# A helical minibinder against an archaeal Cdc6 C-terminal domain-containing protein

## The starting design and how it sits

The target is a Cdc6 C-terminal domain-containing protein from Archaea, and this sequence may be just one domain of it: MGVQKDAGELLLFFYDMLVNKGESTVGTQEVLTETNWDGKRINFAYNYLNDLGILKSGGGCGNIKSAQIFFVMRLLPNGINIIENQPEFKRNFGFEVNLGLIKFSWGLSEK

The starting design is an 81-residue minibinder: DEEIEEAVEKAKRNLKKIVKDQEAEEALIMVKAGLRYFEKGAKKSKDEEDRELYERLAEVYAKEKGKLEEKVEEKEEEESQ

The two are predicted to dock like this:
């Protein structure tokens, strides 16, 4: 429940930053800046995504405010396919999303 | 201190995987991206421990970048013969 949904939300954040906004890299500092998530929540979500093999990323070392330091260069094709195929996204992460309507809800969410 | 040294050692292990699992050119691209990210983190950090951590990680990646650049140059020379 918590980690699976969090991973989906984090993946959407990476997609927004890397694909929609065209950033060359996104990582721990951006997640800490744009969300109200604590470090453990970030770590579980990132590790979940990384273990799925859908990120081109590195780091996973150190600790800043309890969050490990990682950098994501891009989403691998299977990660993009999951995001852009709504039934597959729901199957993987347990909720439905409209990419055009959900951009930065994480920073306002106190769950 | 111990947390920074643990992070440095983990970064070295993770770099070995990056270099082992990829061709030198692809590994170099990743190492360059990581170096830039850690340098940015060092510049933006207000906490001295965080800044030192980023600086130490950047040093590890910079050393590996140099090694990979030499390896890429050697491959390019061999392929041009």
């Amino acid at each position: 429940m918590g980690v699976q949904k969090d991973a989906g939300e984090l993946l959407l954040f990476f997609y927004d930053m890397l694909v929609n906004k065209g950033e060359s890299t996104v990582g721990t500092q951006e997640v800490l800046t744009e969300t109200n998530w604590d470090g453990k929540r970030i770590n579980f979500a990132y590790n979940y995504l990384n273990d799925l093999g859908i990120l081109k990323s590195g780091g996973g070392c150190g600790n800043i405010k309890s969050a490990q330091i990682f950098f994501v260069m891009r989403l691998l094709p299977n990660g993009i396919n999951i995001i852009e195929n709504q039934p597959e996204f729901k199957r993987n992460f347990g909720f439905e999303v409209n990419l055009g309507l959900i951009k930065f809800s994480w920073g306002l969410s106190e769950k | 201190d111990e947390e920074i040294e643990e992070a440095v050692e983990k970064a070295k292990r993770n770099l070995k995987k990056i270099v082992k699992d990829q061709e030198a050119e692809e590994a170099l691209i990743m190492v360059k991206a990581g170096l830039r990210y850690f340098e940015k983190g060092a510049k933006k950090s207000k906490d001295e421990e965080d800044r030192e951590l980023y600086e130490r990680l950047a040093e590890v990646y910079a050393k590996e970048k140099g090694k990979l650049e030499e390896k890429v140059e050697e491959k390019e020379e061999e392929e041009s013969q």

All structures and binding outcomes here come from computational prediction, and none is measured.

Three binder helices meet the target. Helix 1 runs along a glycine-rich loop, with K10, A11 and N14 touching the target's G59 to C61. On helix 2, M30 and A33 rest on the target's strand residue M73, while Y37 reaches its F71 and the start of a short target helix, T28 to E30. Helix 3 sets L53 and Y54 against the target's loop residues I64 and I69, and Y61 against its F71.

Edits always refer to the binder. Each trial modifies the running best, initially the starting design, and its edits carry forward only if it improves on it.

## The target's strands and glycine-rich loop

Trial 1 is M30→K + A33→Q + L53→N + L57→I, and predicted affinity relative to the running best falls sharply. The variant has no reliable docked position, so its contacts cannot be read. Binder M30, A33 and L53 previously offered nonpolar surface to the target's M73, I64 and I69, and making them all polar plausibly spoils that fit.

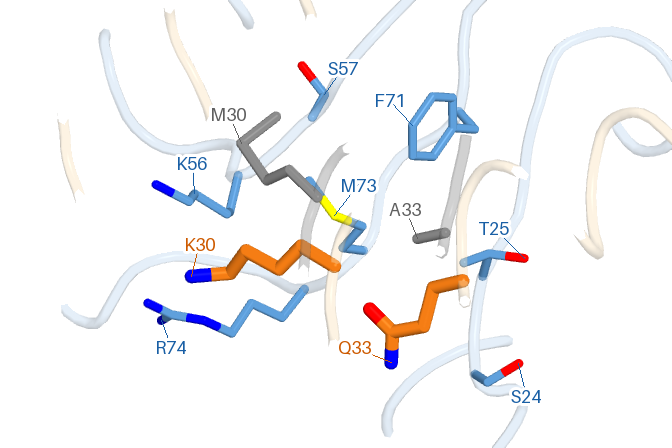
M30→K and A33→Q near target K56, F71 and M73, with old side chains gray, new ones orange and target residues blue. Here and below, any dashes link polar atoms that lie close in one sampled model; some don't hold up in repeat predictions, and the text doesn't count them.

In trial 2, A11→G + N14→I + M30→I is computed to bind more weakly. Binder I30 keeps methionine's partners and adds the target's F71. However, G11 nearly loses target C61, I14 cannot make asparagine's hydrogen bond to the target's G59 backbone, and binder Q22 releases target K56. The extra packing apparently does not compensate.

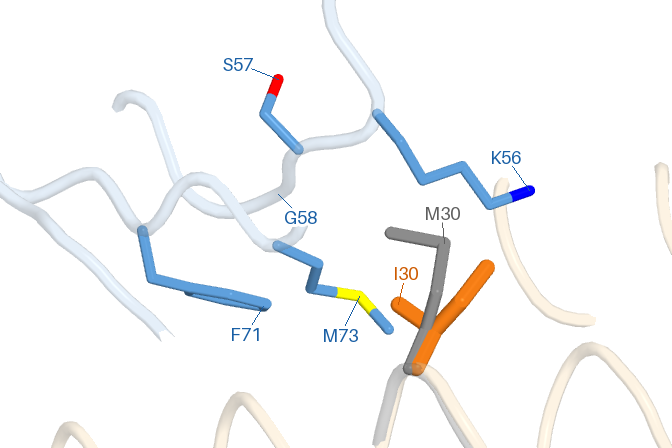
M30→I beside target K56, F71 and M73.

Trial 3, A11→Y + I29→N + G41→T + D50→F, is predicted to bind more loosely than the running best. Binder Y11 extends to the target's G59 and I69, F50 spreads around its I64, and T41 meets its Q29, while N29 stays marginal. Meanwhile binder N14 loses its hydrogen bond and F38 leaves target I69, so the new rings may displace useful contacts.

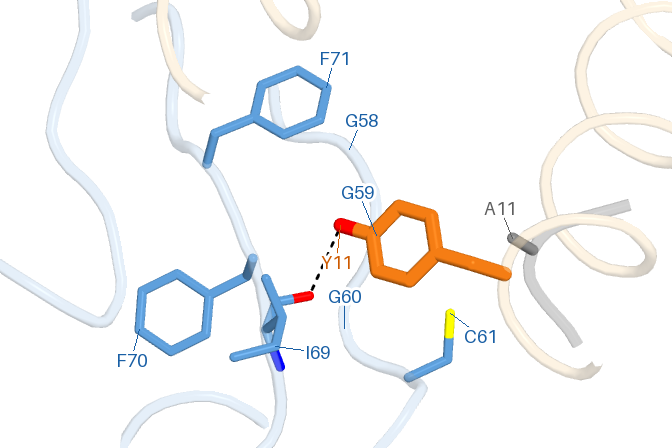
A11→Y among target G59, C61 and I69.

For trial 4, M30→Q + A33→G + L53→F, predicted affinity falls. Binder Q30 gains a hydrogen bond to the target's S57 backbone, but G33 only grazes target M73. F53 retains target I69 while losing G62 and I64, suggesting that a rigid ring follows this loop less well than leucine.

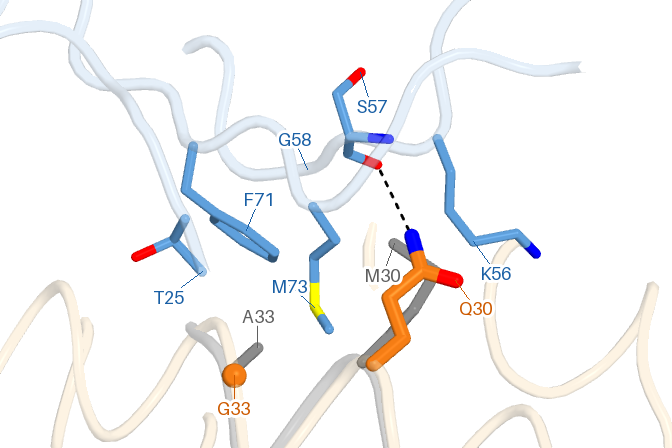
M30→Q and A33→G facing target S57, F71 and M73.

## The surface around target Q29 and F71

Trial 5, D50→E + Y54→W + Y61→L, leaves computed binding about unaltered. Binder E50 still touches target I64, and W54 covers the target's Q29, I64 and I69 as tyrosine does, so another aromatic ring seems acceptable there. L61 loses target F71 with no evident net cost. The starting design remains the running best.

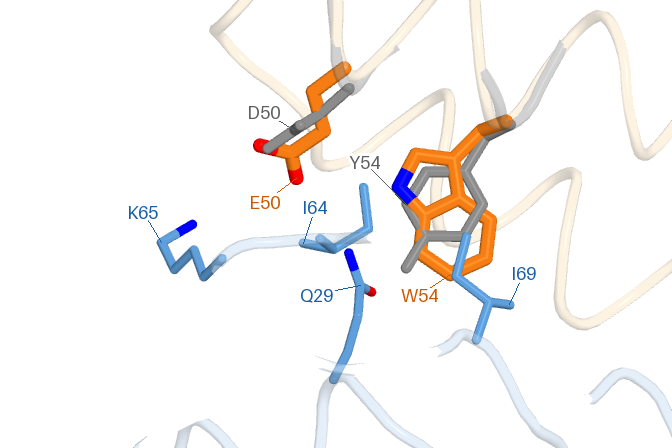
Y54→W and D50→E beside target Q29, I64, K65 and I69.

In trial 6, K10→L + G34→I + Y54→Q is expected to be a far looser binder than the running best. No dependable pose emerges. The edits remove binder K10's ability to hydrogen-bond to the target's G60 backbone and take away the ring at 54. They also add a branched side chain where G34 skims target F71, possibly leaving too little room.

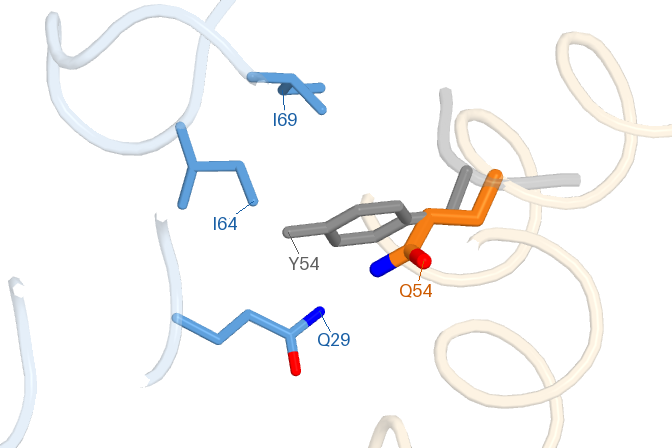
Y54→Q near target Q29, I64 and I69.

With trial 7, G34→V + K40→N + Y61→M, predicted affinity drops steeply. Again the placement is uncertain. Neutral asparagine cannot replace binder K40's salt bridge with target E30, and valine may crowd target F71. Losing Y61 is a weaker suspect, since trial 5 tolerates it.

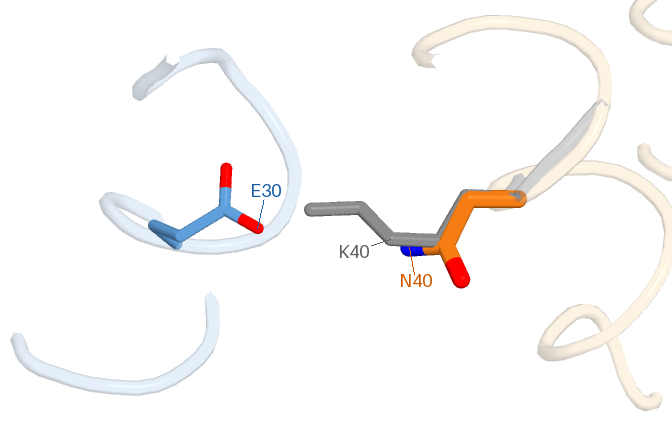
K40→N near target E30, with the variant laid onto the earlier design's pose.

## Helix 2 along the target's face

Trial 8, A7→N + E25→R + M30→E + G41→V, gives tighter computed binding. Binder N7 hydrogen-bonds to the target's N63 backbone, and V41 packs against target Q29, which glycine hardly reaches. Binder E30 trades the target's K56 and M73 for G58 and F71, while R25 makes no lasting contact. Binder K40 also gains a bond to the target's T25 backbone, though Q22 loses target K56. No edit can take sole credit, and all four carry forward in the new running best.

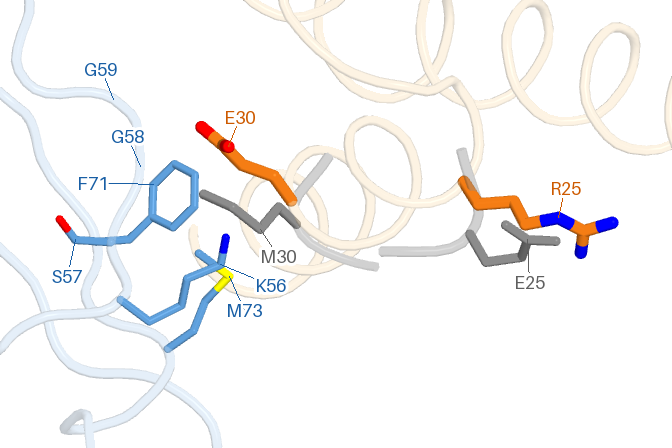
M30→E and E25→R with target K56, G58, F71 and M73.

Trial 9, G34→Y + Y37→R + V41→S, is modelled as a much looser binder than this running best. Binder R37 forms a salt bridge with target E30 but gives up tyrosine's hydrogen bonds to the target's T28 and Q29 backbone. S41 swaps packing on target Q29 for a backbone hydrogen bond. Y34 reaches the target's G58, C61 and F71, yet binder E30 and A33 lose F71, as though the ring wedges helix 2 away.

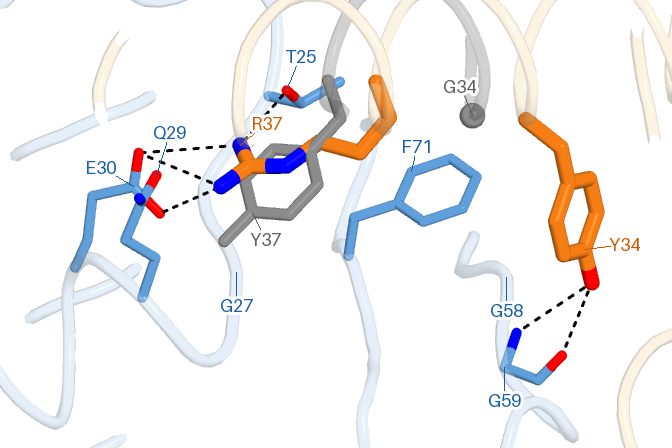
Y37→R and G34→Y with target T25, E30, G59 and F71.

For trial 10, N14→L + E30→L + D50→A + L57→R, predicted affinity falls a long way. Binder L14 forfeits the hydrogen bond to target G59, L30 loses target G58, and A50 drops aspartate's salt bridge with target K65. R57 gains a bond to the target's C61 backbone but brings charge beside its nonpolar I69. These polar and nonpolar swaps may be mismatched to their surroundings.

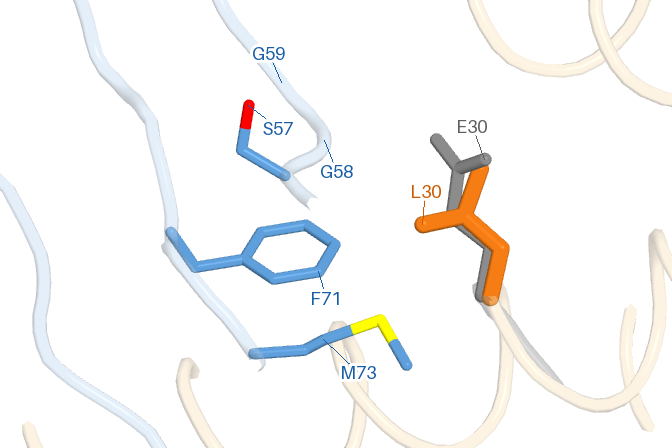
E30→L near target G58 and F71.

In trial 11, E2→P + A33→G + K44→R is computed to bind more tightly. Binder R44 forms a salt bridge with target E23, where lysine has no steady partner. P2 stays off the interface, and G33 gives up most of alanine's packing on the target's F71 and M73. The salt bridge is a plausible contributor, but A33→G also appears in the weaker trial 4, so its own effect is unclear. All three edits join the running best.

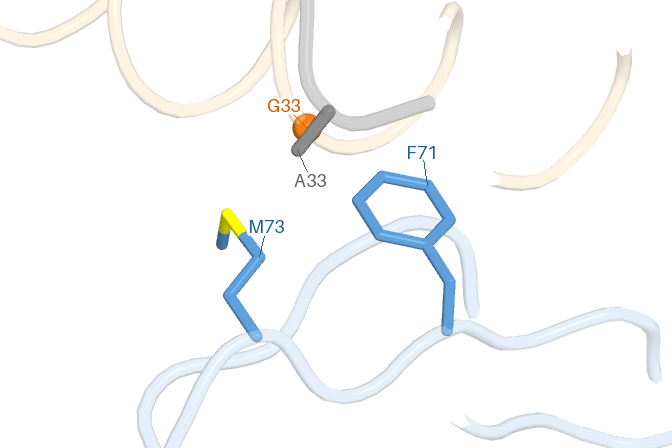
A33→G opposite target F71 and M73.

Trial 12, E26→Q + G34→E + R36→M + Y37→R, is predicted to bind far more loosely. The model finds no trustworthy arrangement. Binder E26 and R36 only brush the target beforehand, so suspicion falls on removing Y37's hydrogen-bonding ring and on placing a charge next to target F71.

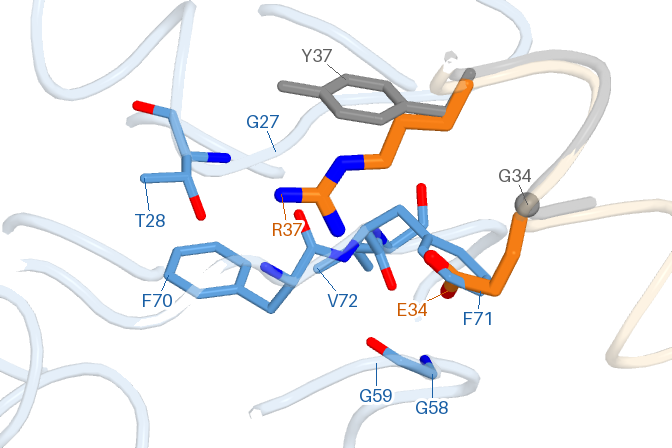
Y37→R and G34→E near target G27, T28 and F71, with the variant laid onto the earlier design's pose.

## Where helices 2 and 3 meet the target

With trial 13, G33→I + Y54→S + Y61→N, predicted affinity falls heavily. Binder I33 packs on the target's F71 and M73, but S54 loses target Q29 and I64, and N61 loses target F71. Binder K40's salt bridge to target E23 also goes. Isoleucine's bulk may shift helix 2 just as helix 3 loses its rings.

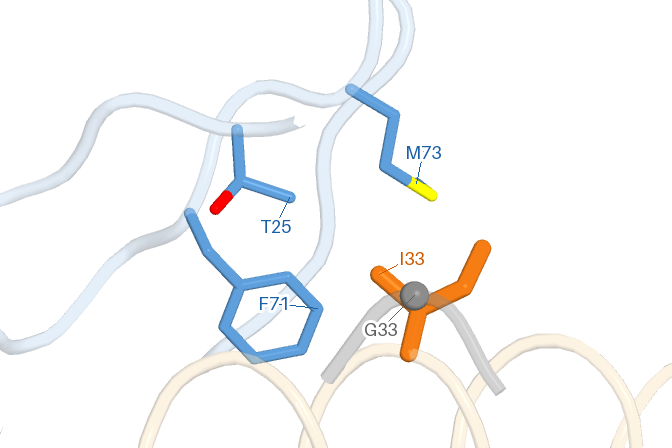
G33→I against target T25, F71 and M73.

Trial 14, E26→S + E30→M + L53→F, gives weaker computed binding. Binder S26 loses a faint touch on target K56, and M30 keeps glutamate's partners. F53 adds target I69 while binder L57 leaves it, so the two may compete. These modest changes do not clearly explain the decline.

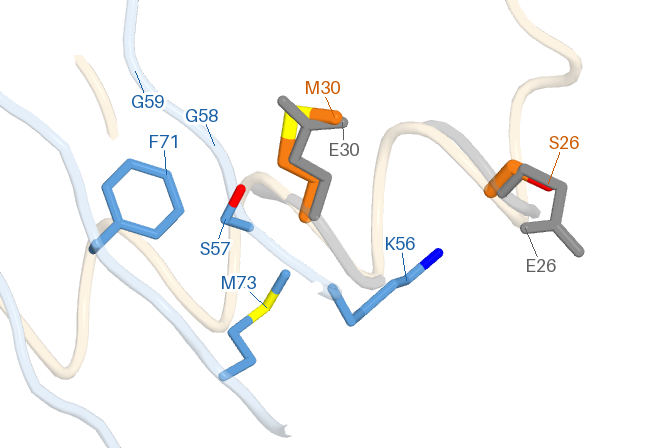
E30→M and E26→S near target K56, G58 and F71.

In trial 15, E3→L + E26→Y + Y54→R is expected to be a much looser binder than the running best. Neither binder L3 nor Y26 holds the target. R54 keeps the hydrogen bond to target Q29 and the contact with I64, but no longer packs on Q29, suggesting that the ring's flat face matters. Binder R44 also loses target E23, and L57 loses target I69.

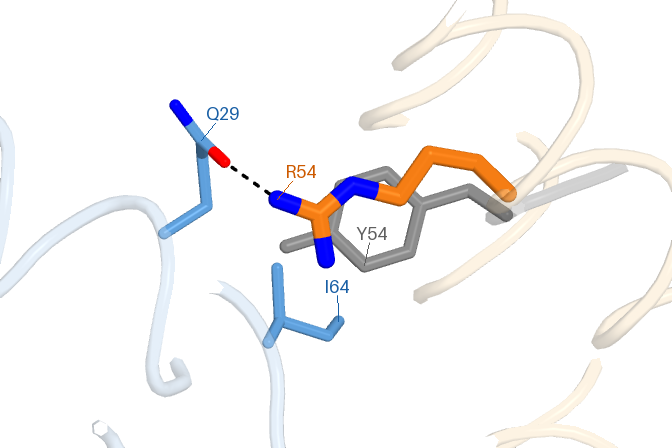
Y54→R beside target Q29 and I64.

For trial 16, E3→I + E30→A + G33→Q + Y61→A, predicted affinity drops sharply. Binder A30 scarcely reaches target F71, A61 loses it, and I3 remains out of contact. Q33 touches target M73, but binder Y37 slips off the target's T25 and V26, consistent with bulk at 33 disturbing the helix's seating.

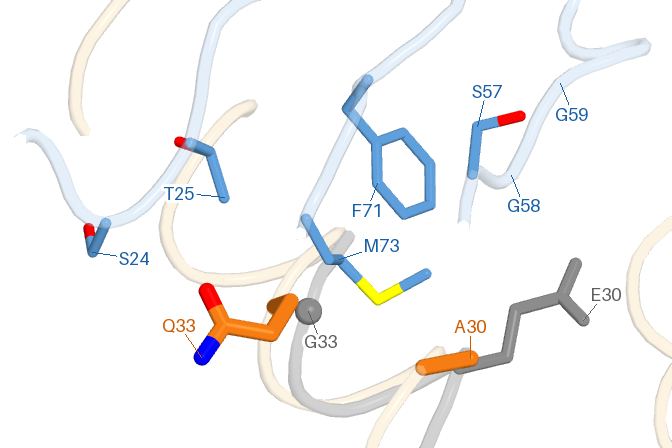
E30→A and G33→Q near target T25, G58, F71 and M73.

Trial 17, G34→K + Y37→F + F38→Y + L57→Q, is computed to bind far more weakly. No convincing pose results. Phenylalanine lacks the hydroxyl through which binder Y37 can hydrogen-bond, while the other edits add polar groups near the target's I69 and F71. With G34 also replaced, the hydroxyl's role is not isolated.

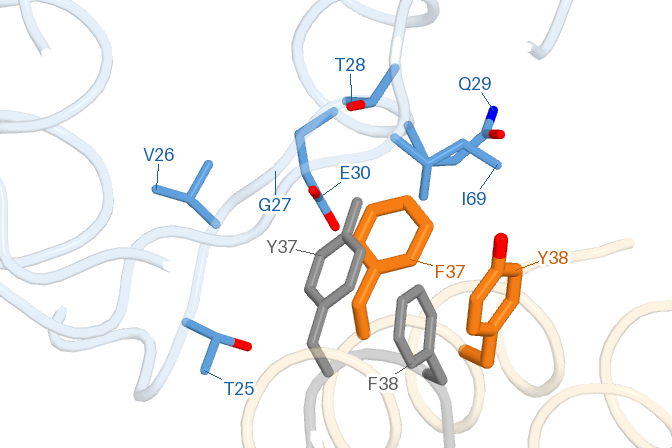
Y37→F and F38→Y near target T28, Q29, E30 and I69, with the variant laid onto the earlier design's pose.

Trial 18, N7→H + Y37→L + F38→Y + Y61→I, is modelled as a far looser binder than the running best. Its position on the target is also unresolved. Binder N7's bond to target N63 is put at risk, and the rings around target F71 are altered. G34 is intact this time, which strengthens the inference that Y37, F38 or both matter.

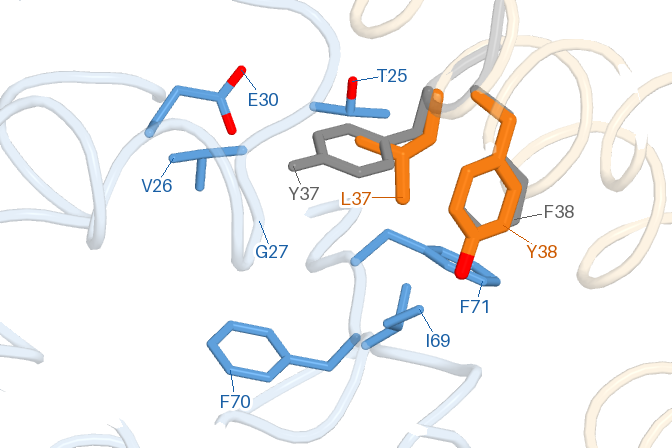
Y37→L and F38→Y near target E30, I69 and F71, with the variant laid onto the earlier design's pose.

## The assembled interface

The best design overall comes from trial 11 and carries E2→P + A7→N + E25→R + M30→E + A33→G + G41→V + K44→R. It is predicted to bind more tightly than the start, with a confidently modelled interface.

Its sequence is: DPEIEENVEKAKRNLKKIVKDQEAREALIEVKGGLRYFEKVAKRSKDEEDRELYERLAEVYAKEKGKLEEKVEEKEEEESQ

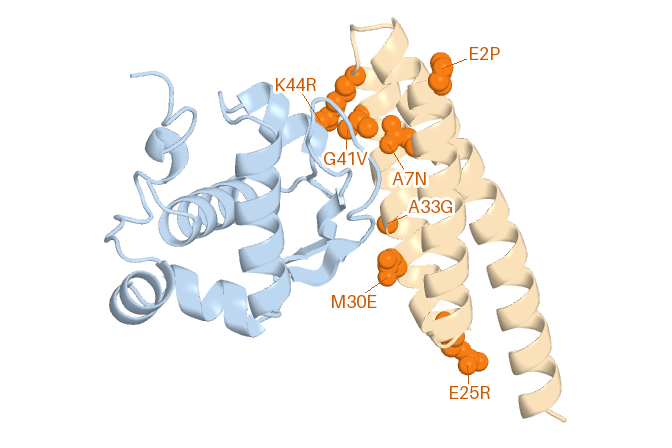
The whole final complex, with the target pale blue, the binder pale orange and side chains that differ from the start as orange spheres.

## What this target wants from a binder

The predictions favor a helix 2 that lies close to the target's F71, anchored by tyrosine at binder position 37. That residue packs along the target's T25 to G27 and hydrogen-bonds to its T28 to E30. Nearby, they favor glycine at 34, glycine or alanine at 33, phenylalanine at 38, glutamate at 30 and valine at 41. Positive side chains at 40 and 44 complement the target's acidic E23 and E30.

On helix 3, the models favor an aromatic residue at 54, tyrosine or tryptophan, against the target's Q29 and I64, with leucines at 53 and 57 covering its I64 and I69. Y61 touches target F71, though leucine is tolerated there in one combination. On helix 1, polar N7, K10 and N14 follow the target's glycine-rich loop.

The predictions disfavor enlarging position 34, adding bulk at 33, replacing Y37 or removing the ring at 54. They also show that extra contacts alone need not improve a design. Because every trial combines edits, each of these preferences remains an inference about a single position.